# Nanobody mutations against CEMIP

The target was a segment of human CEMIP (UniProt Q8WUJ3): NDFAYIEVDGKKYPSSEDGIQVVVIDGNQGRVVSHTSFRNSILQGIPWQLFNYVATIPDNSIVLMASKGRYVSRGPWTRVLEKLGADRGLKLKEQMAFVGFKGSFRPIWVTLDTEDHKAKIFQVVPIPVVKKKKL

The starting nanobody, numbered sequentially rather than by an antibody scheme: QVQLVESGGGLVQPGGSLRLSCAASGFTFSDHDMIWVRQAPGKGPEWIAYIWDSGGTMRDDSTKGRFTISRDNAKNTLYLQMTSLKPEDTALYYCARAWSQKSYHDVRGPGTQVTVSS

Modelled complex:
């Protein structure tokens, strides 16, 4: 049950270390442009590496995150989730999965699932990402 | 020139109080989250408290109720009010920008020493 991965259009992006993995998708073309993980030692303190990484993500990017194993579920790094569209003040449980967005608006498909046993999101995101909500 | 400068540390007896200040310059202070961190000799850095640009806060459980972070955006100053100090609080305390839209991974001050001892 410590198995964790992110899958985009049939391609899997696994993680071998406890912590958080991140996949970035260009919202204009729908292509994966980055896959990075942040181990617990980075998350525990001031996570400058994670903050810098997220700050440099281009606008109009879809940002997927998933926990692996026993990750650091509290602390300054969780602010990143709010910056990518998660609700303020949410408490993370032992597992998390997140579909977020880097940009000037919050798409309706931004989703955080956090559970003690298993967190999972299946999401279809329209490409290109539009600035207005679909009705 | 981006700069953070801490002050207010010193020698204090157990049970005492201190208020640390962090003066910021060279950037728009009110646009940034801020954090206090401490580091004791021979140990890794330990975050203490985090404050949003909007004023919300988060604190590490190990200092529960004893340390309070605050900010005064008009004075470009971050504060840490410490009470009920214990010898294990002895460390170098420094402030840092926790969230940056630029790559300023080393934007932190030199720190101010807090020593809690009889």
């Amino acid at each position: 049950n410590d198995f964790a991965y992110i899958e985009v259009d049939g391609k899997k992006y696994p993680s071998s270390e406890d912590g958080i993995q991140v996949v970035v998708i260009d919202g204009n073309q729908g292509r994966v442009v980055s896959h990075t993980s942040f181990r617990n030692s980075i998350l525990q303190g001031i996570p400058w590496q994670l903050f810098n990484y997220v700050a440099t993500i281009p606008d109009n990017s879809i940002v997927l995150m998933a926990s692996k194993g026993r990750y650091v579920s509290r602390g300054p790094w969780t602010r990143v989730l709010e910056k990518l569209g998660a609700d303020r003040g949410l408490k993370l449980k032992e597992q998390m999965a997140f579909v977020g967005f880097k940009g000037s608006f919050r798409p309706i498909w931004v989703t955080l699932d956090t559970e003690d046993h298993k967190a999972k999101i299946f999401q279809v995101v329209p490409i290109p990402v539009v600035k207005k909500k679909k009705l | 020139q981006v700069q953070l400068v801490e002050s207010g540390g010193g020698l204090v007896q157990p049970g005492g109080s201190l208020r640390l200040s962090c003066a910021a310059s060279g950037f728009t202070f009110s646009d940034h989250d801020m954090i206090w961190v401490r580091q004791a000799p021979g140990k890794g850095p330990e975050w203490i408290a985090y404050i949003w640009d909007s004023g919300g806060t988060m604190r590490d459980d190990s200092t529960k109720g004893r340390f309070t972070i605050s900010r005064d955006n008009a004075k470009n100053t971050l504060y840490l009010q410490m009470t009920s100090l214990k010898p294990e609080d002895t460390a170098l305390y420094y402030c840092a920008r926790a969230w940056s839209q630029k790559s300023y991974h080393d934007v932190r001050g030199p720190g101010t020493q807090v020593t809690v001892s009889s």

All structures and effects on binding described here came from computational prediction, not from laboratory measurement.

## 1. Trp52 to His and Ala96 to Leu

Mutating Trp52 to His in the binder's CDR2 loop and Ala96 to Leu in CDR3 seemed not to matter for predicted binding. Neither this design nor the starting nanobody could be placed reliably on the target, so contacts offered no explanation. The start remained the parent sequence, the best so far and the basis for the next design.

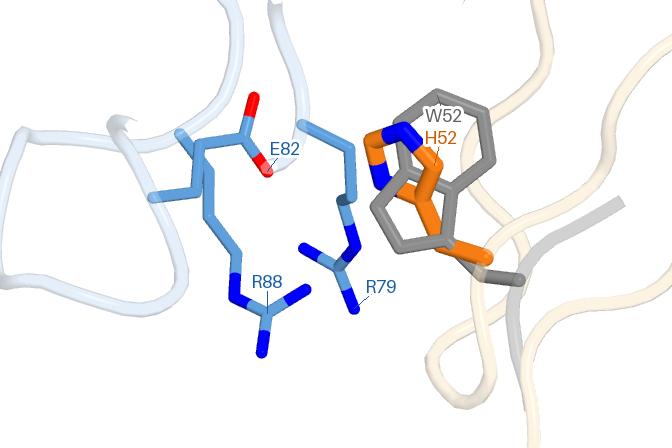
Trp52 to His near target Arg79, Glu82 and Arg88, with the old side chain gray, the new one orange and target residues blue. Dashes in these pictures mark polar contacts in a single prediction; the text follows the consensus of the predictions, so the two can differ.

## 2. Met58 to Gln and His105 to Trp

The binder carrying Met58 to Gln in CDR2 and His105 to Trp in CDR3 underperformed the parent sequence in modelled binding. One position became more polar and the other bulkier, but without a trustworthy complex or separate tests, neither could be blamed. Both mutations were dropped.

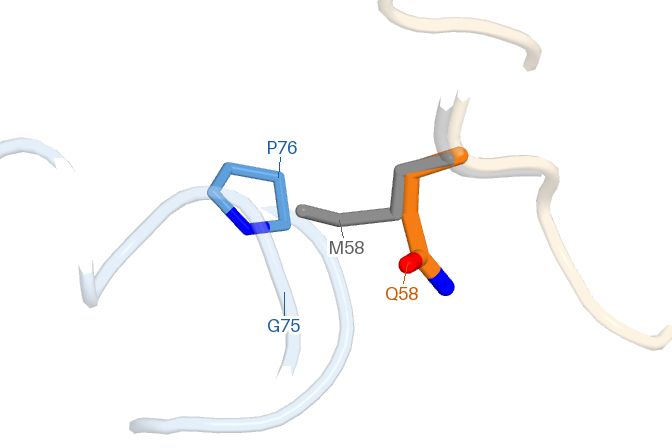
Met58 to Gln beside target Gly75 and Pro76, with the old binder laid onto the new pose.

## 3. Tyr50 to Asp and Trp52 to Lys

Once Tyr50 to Asp and Trp52 to Lys were introduced, the predicted interaction weakened. Two CDR2 aromatic rings had given way to charges, possibly removing useful packing surface, though the binder's placement was still uncertain. The parent sequence stood.

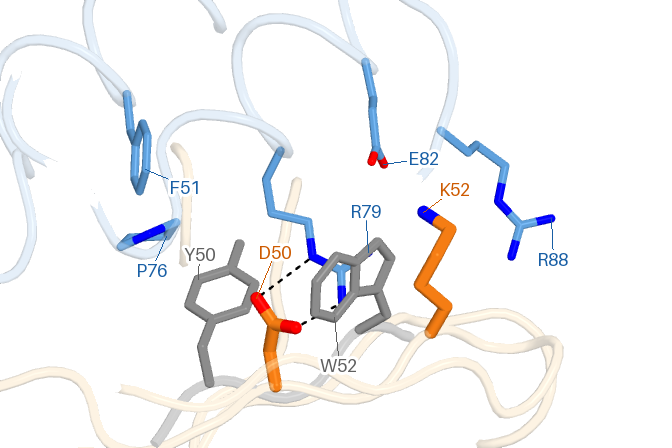
Tyr50 to Asp and Trp52 to Lys with target Phe51, Pro76, Arg79, Glu82 and Arg88.

## 4. Trp52 to Tyr and Gly56 to Asp

With Trp52 to Tyr and Gly56 to Asp, both in CDR2, predicted affinity went up. The complex was now defined well enough to read. Binder Tyr52 lay against target Arg79, Glu82 and Arg88 and hydrogen-bonded to Glu82, while binder Asp56 formed a salt bridge with Arg88.

The chemistry plausibly suited this charged patch: tyrosine offers arginines a flat ring and glutamate a hydroxyl, and aspartate supplies an opposite charge that glycine lacks. This comparison could not divide the credit, and both mutations entered the parent sequence.

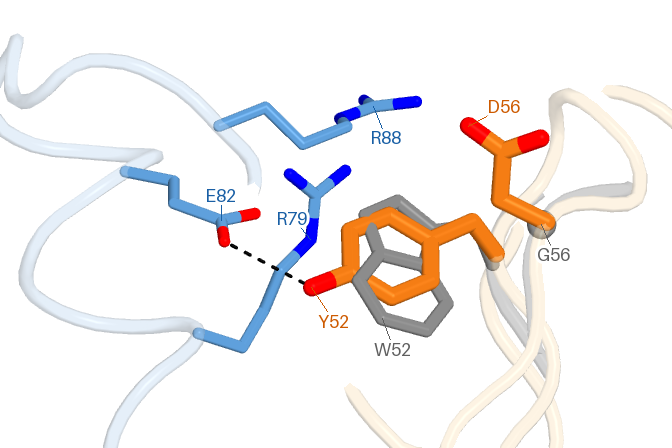
Trp52 to Tyr and Gly56 to Asp with target Arg79, Glu82 and Arg88.

## 5. Tyr52 to Trp

As a variant of the new parent sequence, Tyr52 to Trp was a weaker predicted binder. Tyrosine's packing and its hydrogen bond to target Glu82 gave way to an uncertain arrangement. Because binder Asp56 was still present, this design isolated a contribution from Tyr52, which was kept. The larger tryptophan, lacking a hydroxyl, presumably could not reproduce its geometry.

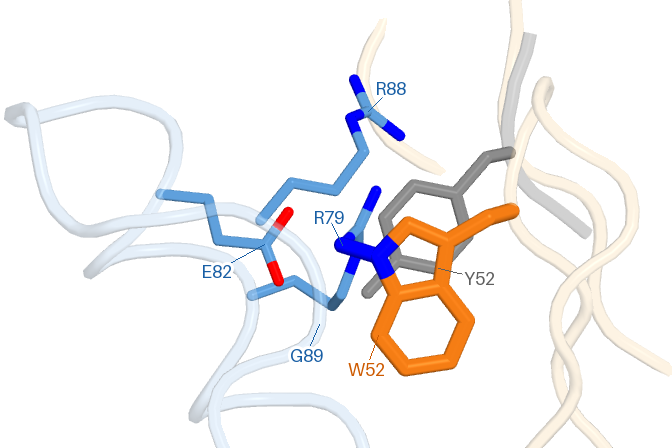
Tyr52 to Trp near target Arg79, Glu82, Arg88 and Gly89.

## 6. Asp33 to Ala and Asp56 to Gly

Asp33 to Ala in CDR1, paired with Asp56 to Gly in CDR2, seemed to hurt predicted binding severely. These aspartates had formed salt bridges with target Arg79 and Arg88, respectively, and without them the binder had no dependable placement. Lost charge pairing was the likely cause, although each mutation's share was unknown. Both aspartates stayed.

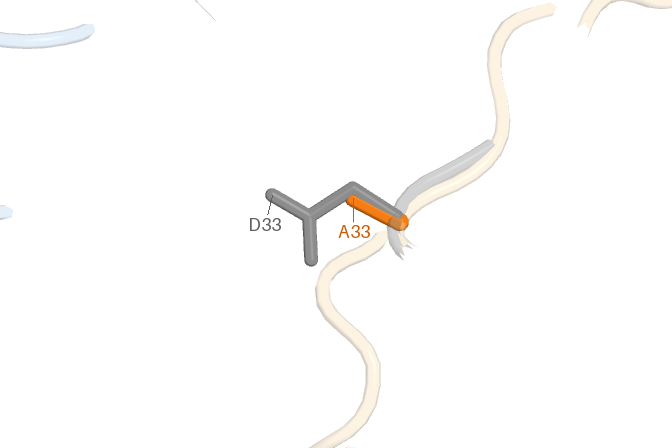
Asp33 to Ala, with the old binder laid onto the new pose and no target residue close enough to draw.

## 7. Asp56 to Gly and Trp99 to Lys

The design combining Asp56 to Gly with Trp99 to Lys fell short of the parent sequence in computed binding. In CDR3, Trp99 had rested against target Phe51, Val54, Val80 and Lys83, a largely hydrophobic helical surface. Lysine would probably cover that surface poorly and bring like charges together. However, the acid that paired with target Arg88 was also gone and the new complex was uncertain, so the causes could not be separated. Neither mutation was kept.

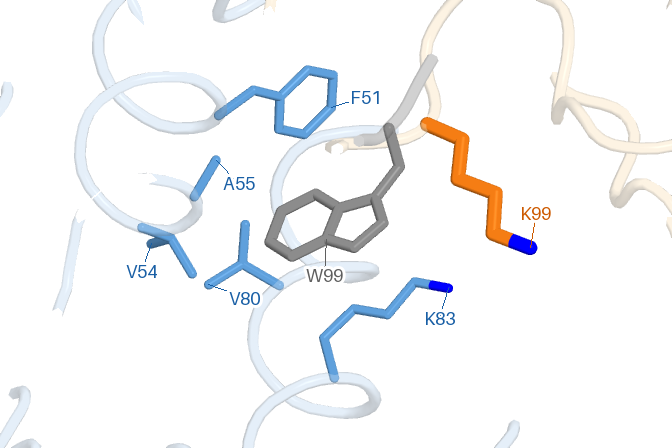
Trp99 to Lys with target Phe51, Val54, Ala55, Val80 and Lys83.

## 8. Ala98 to Gly

Once Ala98 to Gly was introduced in CDR3, the modelled interaction strengthened. Alanine and glycine both only grazed target Phe51, but neighbouring binder Trp99 gained packing against target Arg79. Removing the methyl group may have given the loop room or backbone freedom to seat its tryptophan better, so the benefit appeared indirect. Gly98 joined the parent sequence.

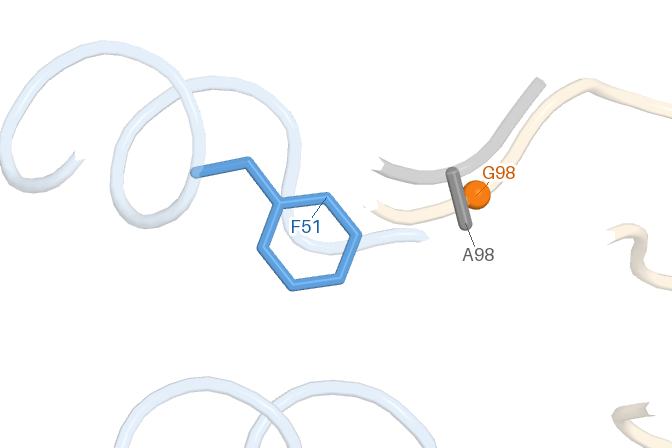
Ala98 to Gly beside target Phe51.

## 9. Ile35 to Glu

With Ile35 to Glu in CDR1, predicted affinity dropped sharply. The isoleucine had made nonpolar contact with target Ile46 and Pro76, whereas the glutamate design could not be positioned with confidence. Burying a charge without a partner is costly, which probably explained the loss. Ile35 was retained.

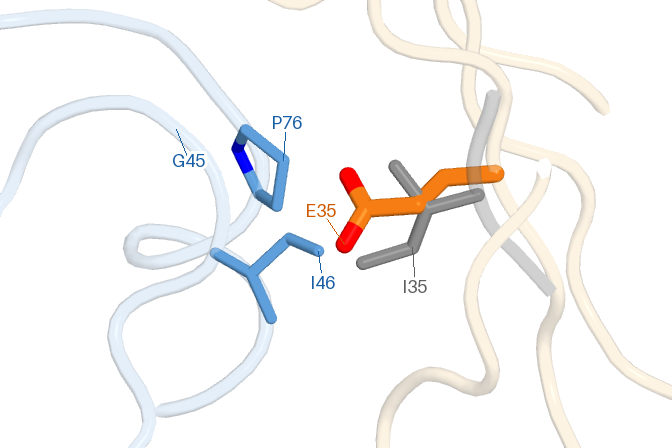
Ile35 to Glu near target Gly45, Ile46 and Pro76.

## 10. Gln101 to Glu

The Gln101 to Glu variant was predicted to be a stronger binder than the parent sequence. This CDR3 glutamine had merely brushed target Lys83, while the similarly sized glutamate formed a salt bridge with it. That pairing apparently outweighed a lost contact between binder Ile35 and target Ile46. Unlike position 35, this site offered an acid a positive partner. Glu101 was carried forward.

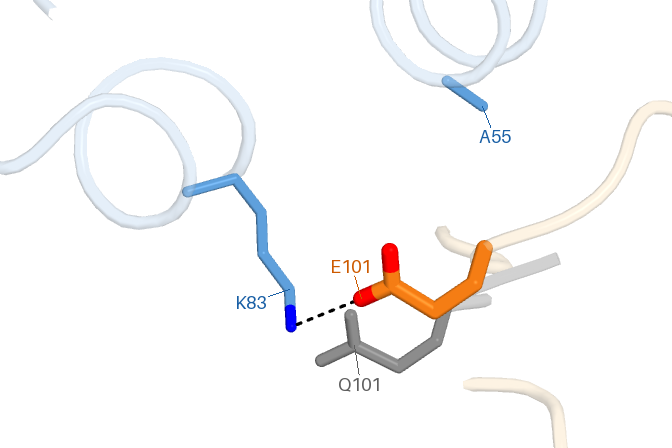
Gln101 to Glu with target Ala55 and Lys83.

## 11. Gly98 to Met

Gly98 to Met appeared to harm modelled binding greatly. Where glycine had hardly reached target Phe51, methionine pressed against both Phe51 and Trp48. Binder Pro45 also gained contact with target Ile46, binder Ser54 hydrogen-bonded to target Arg88, and binder Ala96 shifted from target Ile46 to Trp48.

Against those gains, binder Tyr50 lost target Arg79 and binder Trp99 lost target Val80. The added bulk probably displaced more valuable packing, so new contacts alone were a poor guide. The parent sequence kept Gly98.

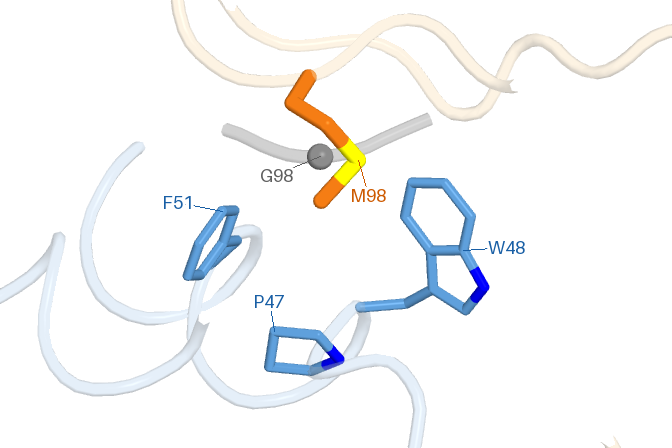
Gly98 to Met beside target Pro47, Trp48 and Phe51.

## 12. Ser103 to Lys

The binder carrying Ser103 to Lys in CDR3 trailed the parent sequence in predicted binding. Serine had lightly touched target Asn52 and Thr56, whereas lysine leaned on Thr56. Binder Asp56 gained packing with target Arg88, and binder Arg59 gained a backbone hydrogen bond to target Arg74. Meanwhile, binder Ile35 traded target Pro76 for Ile46, and binder Tyr104 left target Trp48. That last loss may have mattered, but such mixed changes gave no clear explanation. Ser103 stayed.

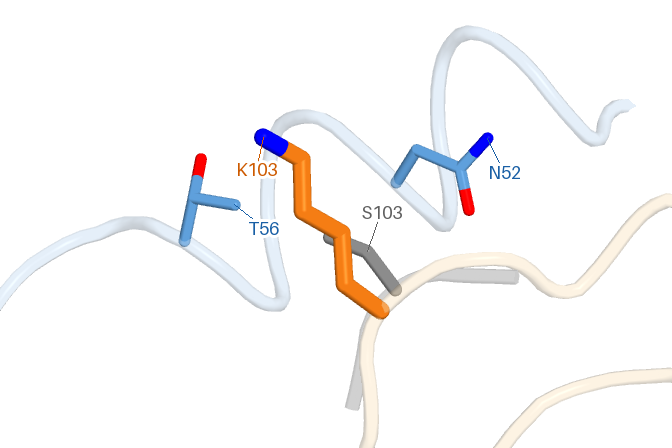
Ser103 to Lys near target Asn52 and Thr56.

## 13. Tyr50 to Trp

Once Tyr50 to Trp was introduced in CDR2, the computed interaction weakened greatly. Tyrosine had spanned target Pro76 and Arg79, but tryptophan sat on Gly75 and Pro76. Binder Trp47 gained hydrogen bonds to the backbones of target Gln44 and Arg74, plus packing against Arg74. In CDR3, however, Trp99 lost target Val80 and Tyr104 lost its backbone hydrogen bond to target Asn52. The larger ring may have shifted the binder at that loop's expense, and Tyr50 was kept.

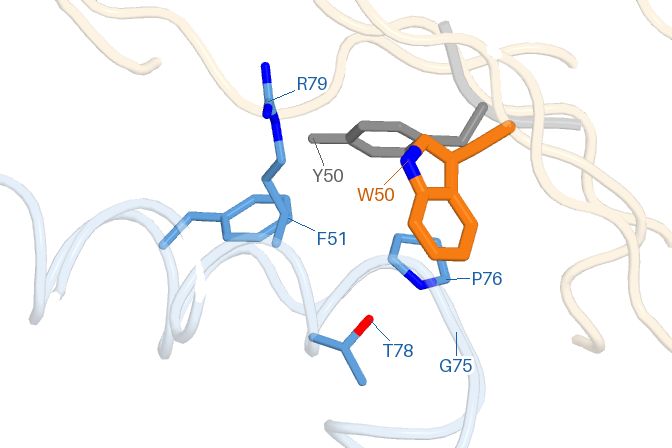
Tyr50 to Trp with target Phe51, Gly75, Pro76, Thr78 and Arg79.

## 14. Glu101 to Tyr

With Glu101 to Tyr, expected affinity fell steeply. Tyrosine still lay against target Lys83 but could not replace the salt bridge. Binder Trp99 lost target Arg79, binder Ala96 lost target Ile46, and binder Ile35 moved from target Pro76 to Ile46. New contacts from binder Trp47 to target Gly45 and binder Ser54 to target Arg88 apparently did not compensate. Since both glutamine and tyrosine ranked below glutamate, charge was probably what mattered here. Glu101 remained.

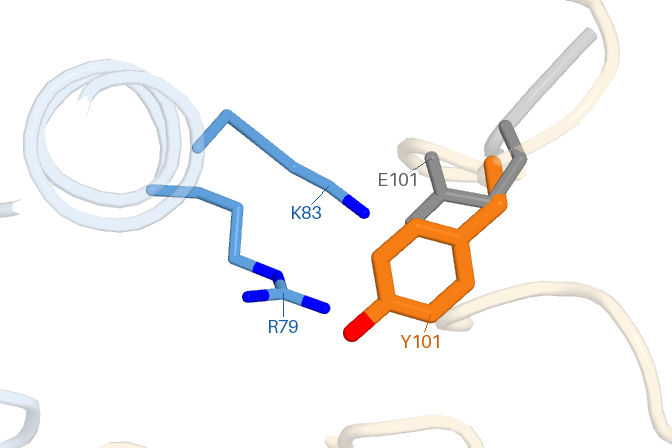
Glu101 to Tyr near target Arg79 and Lys83, with the old binder laid onto the new pose.

## What the predictions favored

The best overall was design 10, carrying Trp52 to Tyr, Gly56 to Asp, Ala98 to Gly and Gln101 to Glu. Its predicted binding was far better than the start's, and its interface was modelled with moderate confidence.

Its sequence was: QVQLVESGGGLVQPGGSLRLSCAASGFTFSDHDMIWVRQAPGKGPEWIAYIYDSGDTMRDDSTKGRFTISRDNAKNTLYLQMTSLKPEDTALYYCARGWSEKSYHDVRGPGTQVTVSS

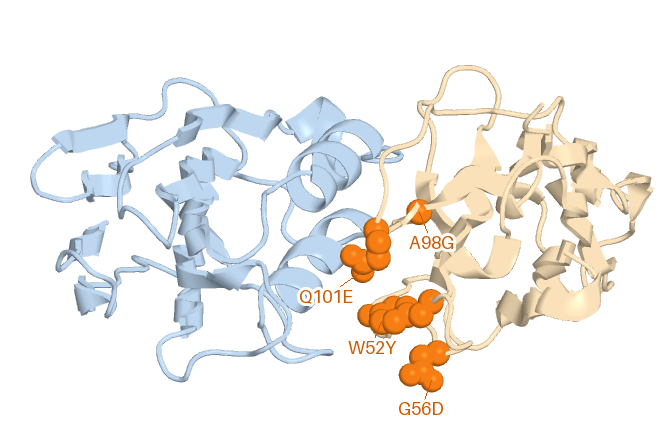
The final complex, with the target pale blue, the binder pale orange and side chains that differ from the start as orange spheres.

The predictions favored acidic binder residues facing the target's positive charges: Asp33 with Arg79, Asp56 with Arg88 and Glu101 with Lys83. Only Glu101 was tested alone. Framework Asp60 also paired with target Arg74 but was never varied.

They also favored well-fitted hydrophobic and aromatic side chains. Binder Trp99 covered the helical surface around target Phe51 and Val80, binder Ile35 and Tyr50 met target Pro76, and binder Tyr52 combined ring packing with a hydrogen bond to target Glu82. Unvaried binder residues added support, including Val37 on target Ile46, Trp47 on target Pro76 and Tyr104 on target Trp48.

Small residues were preferred at binder positions 98 and 103, with glycine and serine the best of those tried. The changes to avoid were bulk at 98, lysine at 103, an acid at 35, a neutral residue at 101, and tryptophan in place of tyrosine at 50 or 52.